The target was an archaeal helix-turn-helix type 11 domain-containing protein: MKKHQIALREILYQNYEKRKKFLSQKSISEACGASIGTVNSVVKKLGDLGVIEKKPLGFRIRDVKKVLHYWAATRDLEKDVVYTAYSPDLPKTIEEKIPPEVAFTAYSGFRRRFGVTPTDYSKVYLYGDPNQIARIFRQKKKERNIYVLEQDARLKDLTSEGVVPLVQLYADLWQLPPPANRFLEELKQKLKPTKVKIGKITRK

The starting design was an 80-residue minibinder: QFNLTPAEEQEFANAFDAFLFPGTPLGRRRRAEAAARGLTPAEADNELENHLREVVRRVRKKLSSDELARLFERYRRLLQ

Predicted complex (target, then binder):
């Protein structure tokens, strides 16, 4: 991903996923490795979208869902693909053959994070070293169900138990055709900033 | 200038506004229409989001990532 996109992800990760309401351009730059100039450019664009509340020592996000969808819509997943392969195996079997140091996203990331999926899927997306995957799965560019994406250093830091952060999972799924819509609907419940009461879930 | 017809640009602008700006006349009208069809507010939001996702996928086949970002920025002024 380009540094502008990395800065957007960092803002979303801290605000939406870690629930850090007050942000500074300096702390974002230090956390994600984007220059202060790049972070300032991103914050200015978000300000033009009307989603920034400026403060003396930093800023707040007025509407994190707009920021998330701005990033998701402008994310260029296809440009981050550095290797594609095909395996006749089911996705679960493909995932089990992949070394543990990768970060799963999209369908496999959802399954690994939550243990269940809303529907079956056929494609495996991961961030990792393409040379490592090439030792396991032969390159295929036409008939492909394995997509290796270029991993940035900050994404490695944010990866937990082989899964990308939730904001990355959302943005990557957002770019995909069905059945990604089913996964996104479920993921929205996981990204809600409010607590979900059991009575609300079980009410008919 | 983008590699889109005026109709394609209008479709993008409408999908963008309806989903991202629920408080505008268009955003409210689309949700009222969904409610009339029996959809909950959450179901209406999902429908509008999926429509925007389809529009973006079609537009992305014609525009680069930088062009798509500029298209979003072009319509940001309607937010103020």
């Amino acid at each position: 991903m380009k540094k502008h996109q990395i800065a957007l992800r960092e803002i979303l990760y801290q605000n939406y996923e870690k629930r850090k309401k007050f942000l500074s351009q300096k702390s974002i730059s230090e956390a994600c490795g984007a220059s202060i100039g790049t972070v300032n450019s991103v914050v200015k664009k978000l300000g033009d979208l009307g989603v920034i509340e400026k403060k003396p020592l930093g800023f707040r996000i007025r509407d994190v869902k707009k920021v998330l969808h701005y990033w998701a819509a402008t994310r260029d997943l296809e440009k981050d693909v550095v290797y594609t392969a095909y395996s006749p195996d089911l996705p679960k079997t493909i995932e089990e053959k992949i070394p543990p140091e990768v970060a799963f996203t999209a369908y496999s990331g959802f399954r690994r994070r939550f243990g269940v999926t809303p529907t079956d899927y056929s494609k495996v997306y991961l961030y990792g070293d393409p040379n490592q995957i090439a030792r396991i799965f032969r390159q295929k560019k036409k008939e492909r169900n394995i997509y290796v994406l270029e991993q940035d250093a900050r994404l490695k830091d944010l990866t937990s138990e082989g899964v990308v952060p939730l904001v990355q999972l959302y943005a990557d799924l957002w770019q995909l055709p069905p059945p990604a819509n089913r996964f996104l609907e479920e993921l929205k419940q996981k990204l809600k900033p409010t607590k979900v009461k059991i009575g609300k879930i079980t009410r008919k | 200038q983008f590699n889109l017809t005026p109709a394609e640009e209008q479709e993008f602008a409408n999908a963008f506004d309806a989903f991202l700006f629920p408080g505008t006349p268009l955003g409210r009208r689309r949700r009222a229409e969904a409610a009339a069809r029996g959809l909950t507010p959450a179901e209406a939001d999902n429908e509008l989001e999926n429509h925007l996702r389809e529009v973006v996928r079609r537009v992305r086949k014609k525009l680069s990532s930088d062009e798509l970002a500029r298209l979003f920025e072009r319509y940001r002024r309607l937010l103020q």

The site consisted of target helices and their adjoining loops. Binder helix 3 lay against the target's Trp174 and reached its charged Glu185 and Lys188, helix 4 covered the target's Leu49, Tyr70, Ala73 and Thr74, and helix 1 rested on its Lys66 and His69.

All structures and effects on binding were computed, not measured. Each mutant was compared with its parent, the best design up to that point.

## Mutant 1: N46A

The N46A mutation lowered predicted affinity. In helix 3 of the parent, Asn46 lay against target Glu185 and hydrogen-bonded to target Lys188. Alanine only grazed the glutamate and had no polar group to offer the lysine, which probably explained the loss.

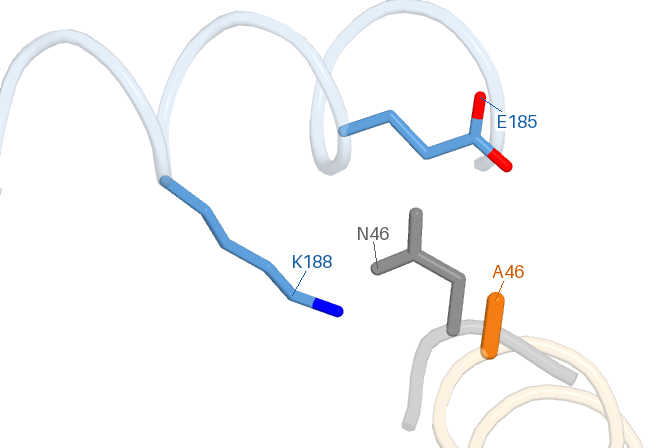
N46A beside target Glu185 and Lys188, with the old side chain gray, the new one orange and target residues blue. The close-ups each come from a single predicted structure, whose polar contacts are dashed; a bond that most other predictions lack is treated as absent in the text.

## Mutant 2: A69I

A69I, in helix 4, was predicted to be neutral. Alanine scarcely reached target Thr74, whereas isoleucine rested against it. There was apparently room for a branched side chain but little to gain from one, and the parent was retained.

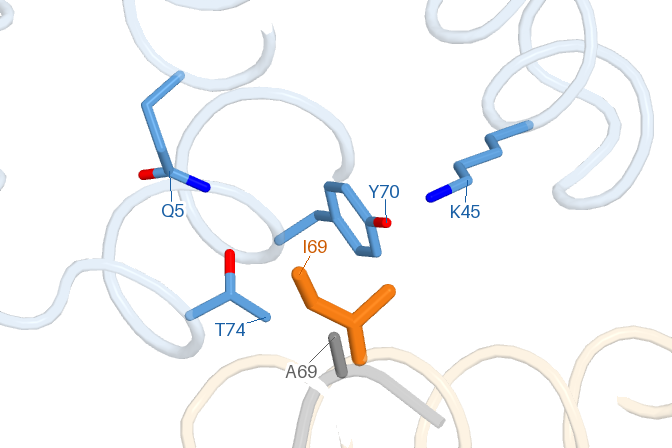
A69I with target Tyr70 and Thr74.

## Mutant 3: D66G and Q80M

Together, D66G and Q80M left predicted affinity about the same. Glycine gave up a salt bridge to target Lys2, while the terminal methionine made fuller contact with target Asp48 than glutamine had. Binder Phe72 also lost contact with target Tyr70. These changes may have cancelled, or each may have mattered little.

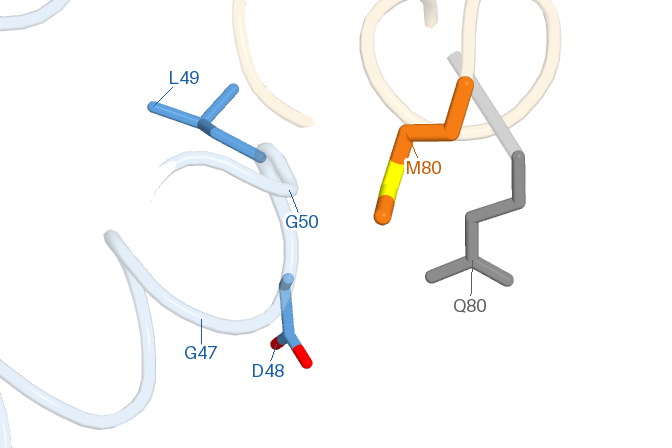
Q80M near target Asp48 and Leu49.

## Mutant 4: L20F

The helix 1 mutation L20F was expected neither to help nor to hurt. Phenylalanine kept leucine's contacts with target Lys66 and His69, reached target Tyr70, and hydrogen-bonded to the lysine through its backbone. Possibly offsetting this, binder Phe21 parted from target Lys66, and binder Asn46 from target Glu185.

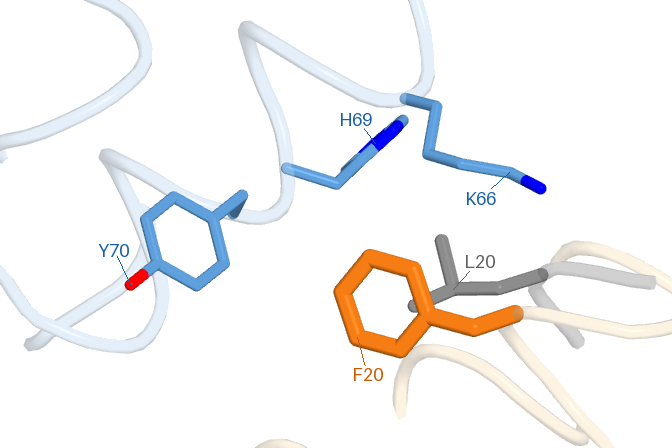
L20F with target Lys66, His69 and Tyr70.

## Mutant 5: N46H

N46H gave a poorer predicted binder. Histidine preserved the contact with target Glu185 but not the hydrogen bond to target Lys188. Since alanine had lost the same bond, the asparagine amide seemed to supply something that bulk alone could not.

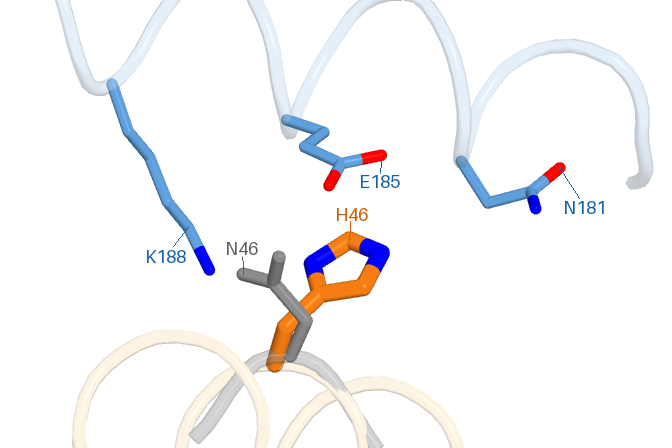
N46H among target Asn181, Glu185 and Lys188.

## Mutant 6: F72W

With F72W, predicted affinity was much higher, and this mutant became the parent. From helix 4, phenylalanine had touched the target's Tyr70, Ala73 and Thr74; tryptophan touched its His69, Tyr70 and Ala73. The broader indole ring probably covered this partly aromatic surface more completely.

Elsewhere, binder Asp45 gained salt bridges to target Lys65 and Lys188, which may have contributed, although binder Arg31 also came near the like charge of target Lys65.

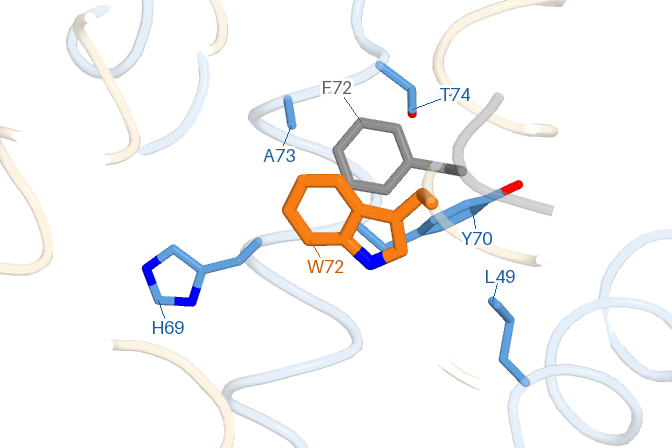
F72W with target His69, Tyr70, Ala73 and Thr74.

## Mutant 7: E49M

E49M, in helix 3, was predicted to be harmless but no improvement, and it was not carried forward. Glutamate had hydrogen-bonded to the target's His69, Tyr170 and Trp174 and paired with its Lys188. Methionine instead lay against target Leu184 and Lys188. Burying a carboxylate means stripping away water, so the polar network may have been worth no more than simple nonpolar contact.

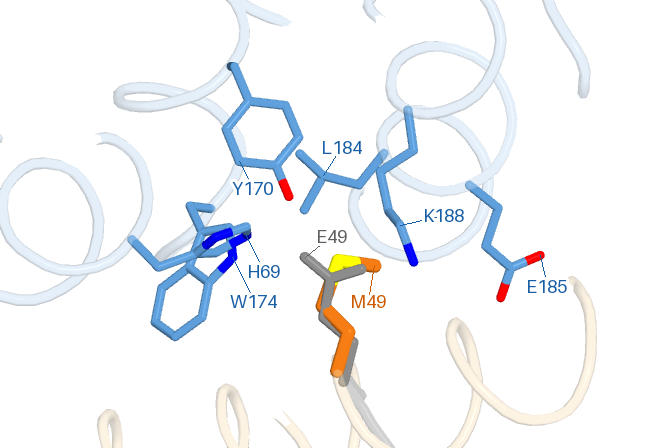
E49M among target His69, Tyr170, Trp174, Leu184 and Lys188.

## Mutant 8: S65R

S65R was predicted to be strongly deleterious. Ser65, in binder helix 4, had hydrogen-bonded to target Asp76 and the backbone of target Thr74. Arginine merely touched the threonine and formed no salt bridge with the aspartate, while binder Phe19 and Asp45 lost their hold on target Lys65. A small hydroxyl-bearing side chain probably fitted this close approach better than a long, charged one.

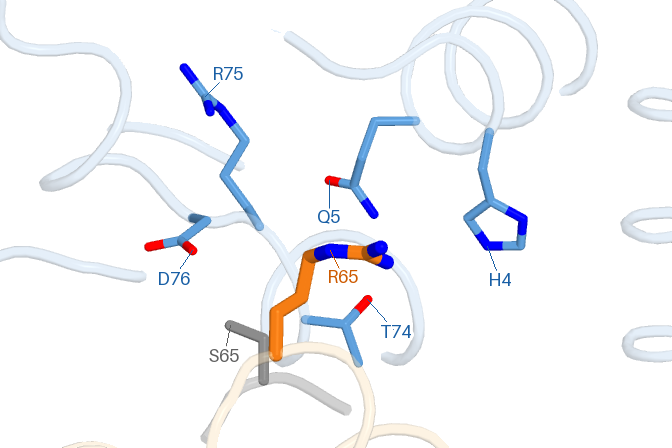
S65R beside target Thr74, Arg75 and Asp76.

## Mutant 9: N50W

The N50W mutant was a much poorer predicted binder. In helix 3, asparagine's hydrogen bond to target Glu185 gave way to contact between tryptophan and target Asn181. Binder Arg77 gained a salt bridge to target Asp48, and binder Glu73 separated from target Leu49. The large ring appeared ill suited to the polar patch around it.

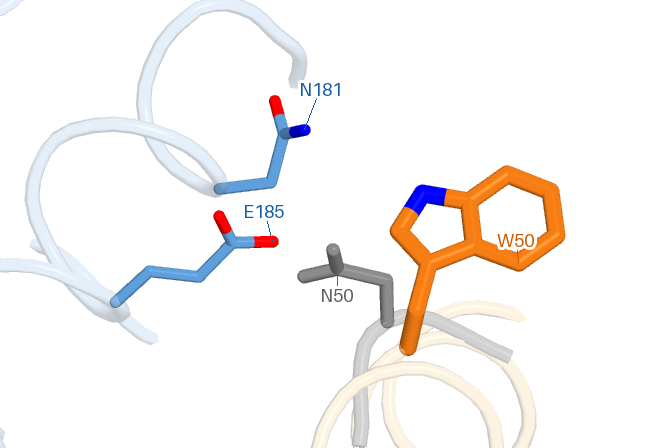
N50W with target Asn181 and Glu185.

## Mutant 10: R53E

Predicted affinity was far lower after the charge reversal R53E. Arginine had extended from helix 3 across the target's Trp174, Asn181 and Leu184, hydrogen-bonding to the backbone of its Trp174 and Leu176. Glutamate still touched and hydrogen-bonded to target Trp174 and found a salt bridge with target Lys188, but the binder shifted on the target, and binder Asp45 lost its own bridge to that lysine. A carboxylate cannot donate hydrogen bonds to backbone carbonyls, so the mutation probably removed an anchor.

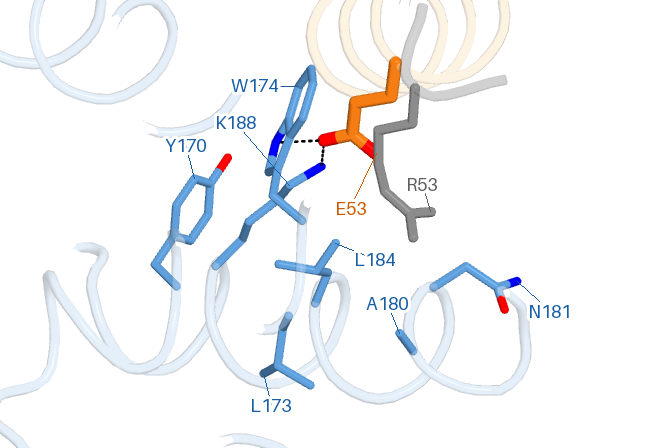
R53E among target Trp174, Asn181, Leu184 and Lys188.

## Mutant 11: N46H

In the parent carrying Trp72, N46H was expected to hurt severely. Histidine now hydrogen-bonded to target Glu185, but the bond to target Lys188 was again missing, and binder Phe19 and Asp45 disengaged from target Lys65. One hydrogen bond was evidently no substitute for another.

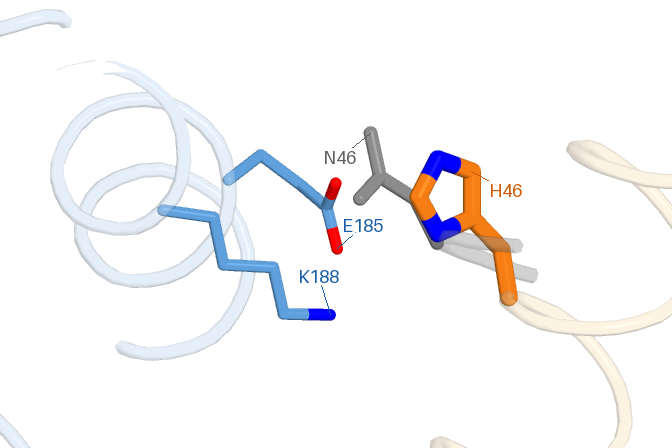
N46H beside target Glu185 and Lys188.

## Mutant 12: D17E

D17E was predicted to be beneficial and was carried forward. Neither aspartate nor glutamate made lasting contact with the target from helix 1, so direct contacts did not explain the gain. Glutamate's greater helix propensity may have played a part. Elsewhere, binder Arg77 met target Leu49, and binder Gln80 hydrogen-bonded to the backbone of target Asp48.

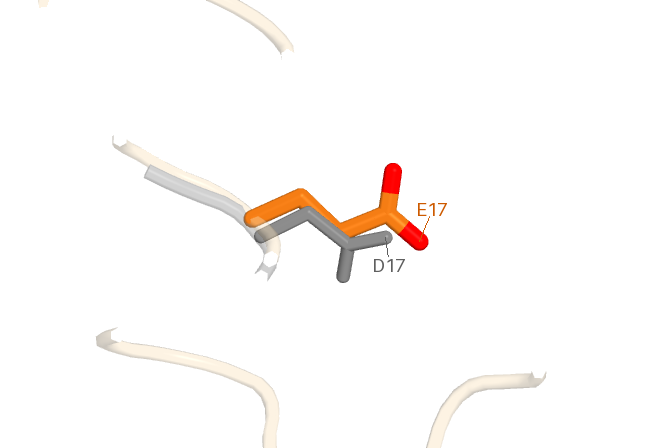
D17E, with no target residue near enough to be drawn.

## Mutant 13: E49M and R76M

Combining E49M with R76M produced a better predicted binder, which became the parent. Binder Met49 again exchanged glutamate's polar network for contact with target Leu184 and Lys188. In helix 4, Met76 lost arginine's hydrogen bond to the backbone of target Leu49, but stayed against the target's Leu49 and Lys66 and added its Tyr70.

Binder Leu20, Asn50 and Trp72 also gained contacts, while binder Arg60 lost a salt bridge to target Asp76. Because E49M had been neutral in an earlier parent, methionine's fit to the nonpolar surface facing position 76 was the likelier cause, though R76M was never tried alone.

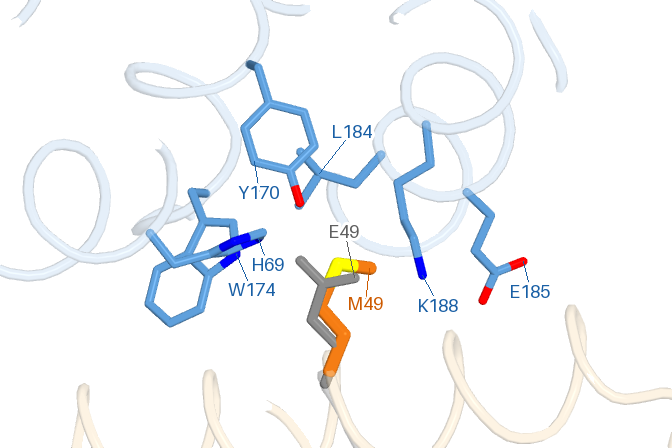
E49M with target Tyr170, Trp174, Leu184 and Lys188.

## Mutant 14: F21G and M49E

F21G paired with the reversion M49E was predicted to be neutral, so the parent stood. Glycine removed a binder loop's contact with target Lys66, and binder Leu20 also ceased to lean on that lysine. Glutamate recovered its hydrogen bonds and its salt bridge to target Lys188. Unless the two effects cancelled, the ring at position 21 was dispensable and position 49 accepted either residue.

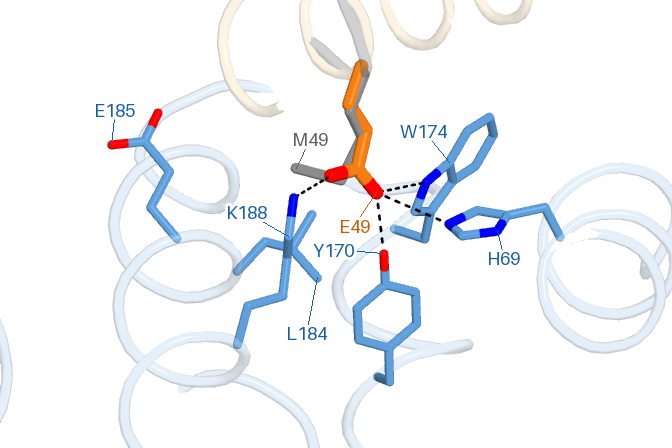
M49E among target His69, Tyr170, Trp174 and Lys188.

## Mutant 15: F21Q

Predicted affinity was essentially unchanged by F21Q, which was not kept. Like phenylalanine, glutamine lay against target Lys66, and it added a hydrogen bond there as the backbone of binder Leu20 lost one. This loop position again seemed not to need an aromatic ring.

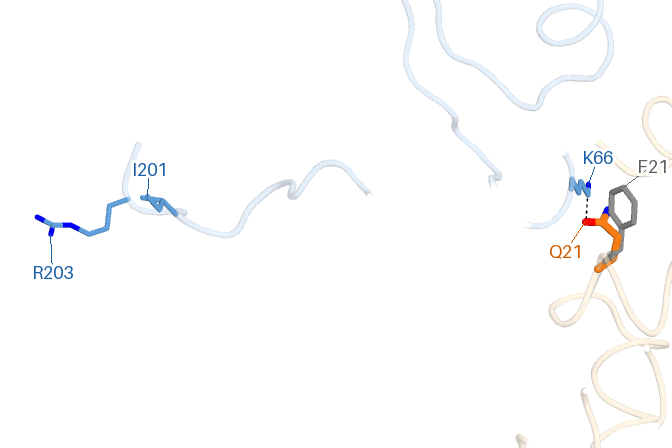
F21Q with target Lys66, Ile201 and Arg203.

## The final design

The best design was mutant 13, a far better predicted binder than the start, carrying D17E, E49M, F72W and R76M: QFNLTPAEEQEFANAFEAFLFPGTPLGRRRRAEAAARGLTPAEADNELMNHLREVVRRVRKKLSSDELARLWERYMRLLQ

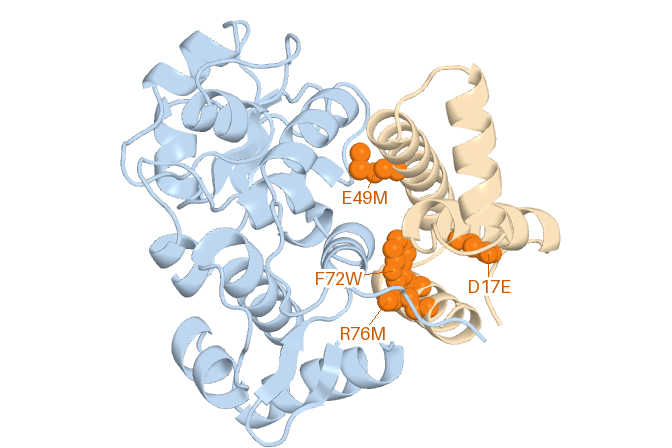
The final complex, with the target pale blue, the binder pale orange and side chains that differ from the start as orange spheres.

In this confidently modelled interface, helices 3 and 4 made most of the contacts. On helix 4, the predictions favored tryptophan at position 72, against target His69, Tyr70 and Ala73, and probably methionine at 76. They also favored a small hydrogen-bonding serine at 65, beside target Asp76.

On helix 3, they favored arginine at 53 to bond with the backbone of target Trp174 and Leu176, and asparagines at 46 and 50 for target Lys188 and Glu185. Binder Leu52 and Val56 covered target Trp174, and binder Arg57 and Arg60 bonded to the target's backbone, but none of these was varied. Binder positions 20, 21, 49 and 69 appeared tolerant, and glutamate was preferred to aspartate at 17, outside the interface.

The changes to avoid, according to the predictions, were charge reversal at binder position 53, bulky replacements at 50 and 65, and substitutions at 46 that gave up the hydrogen bond to target Lys188.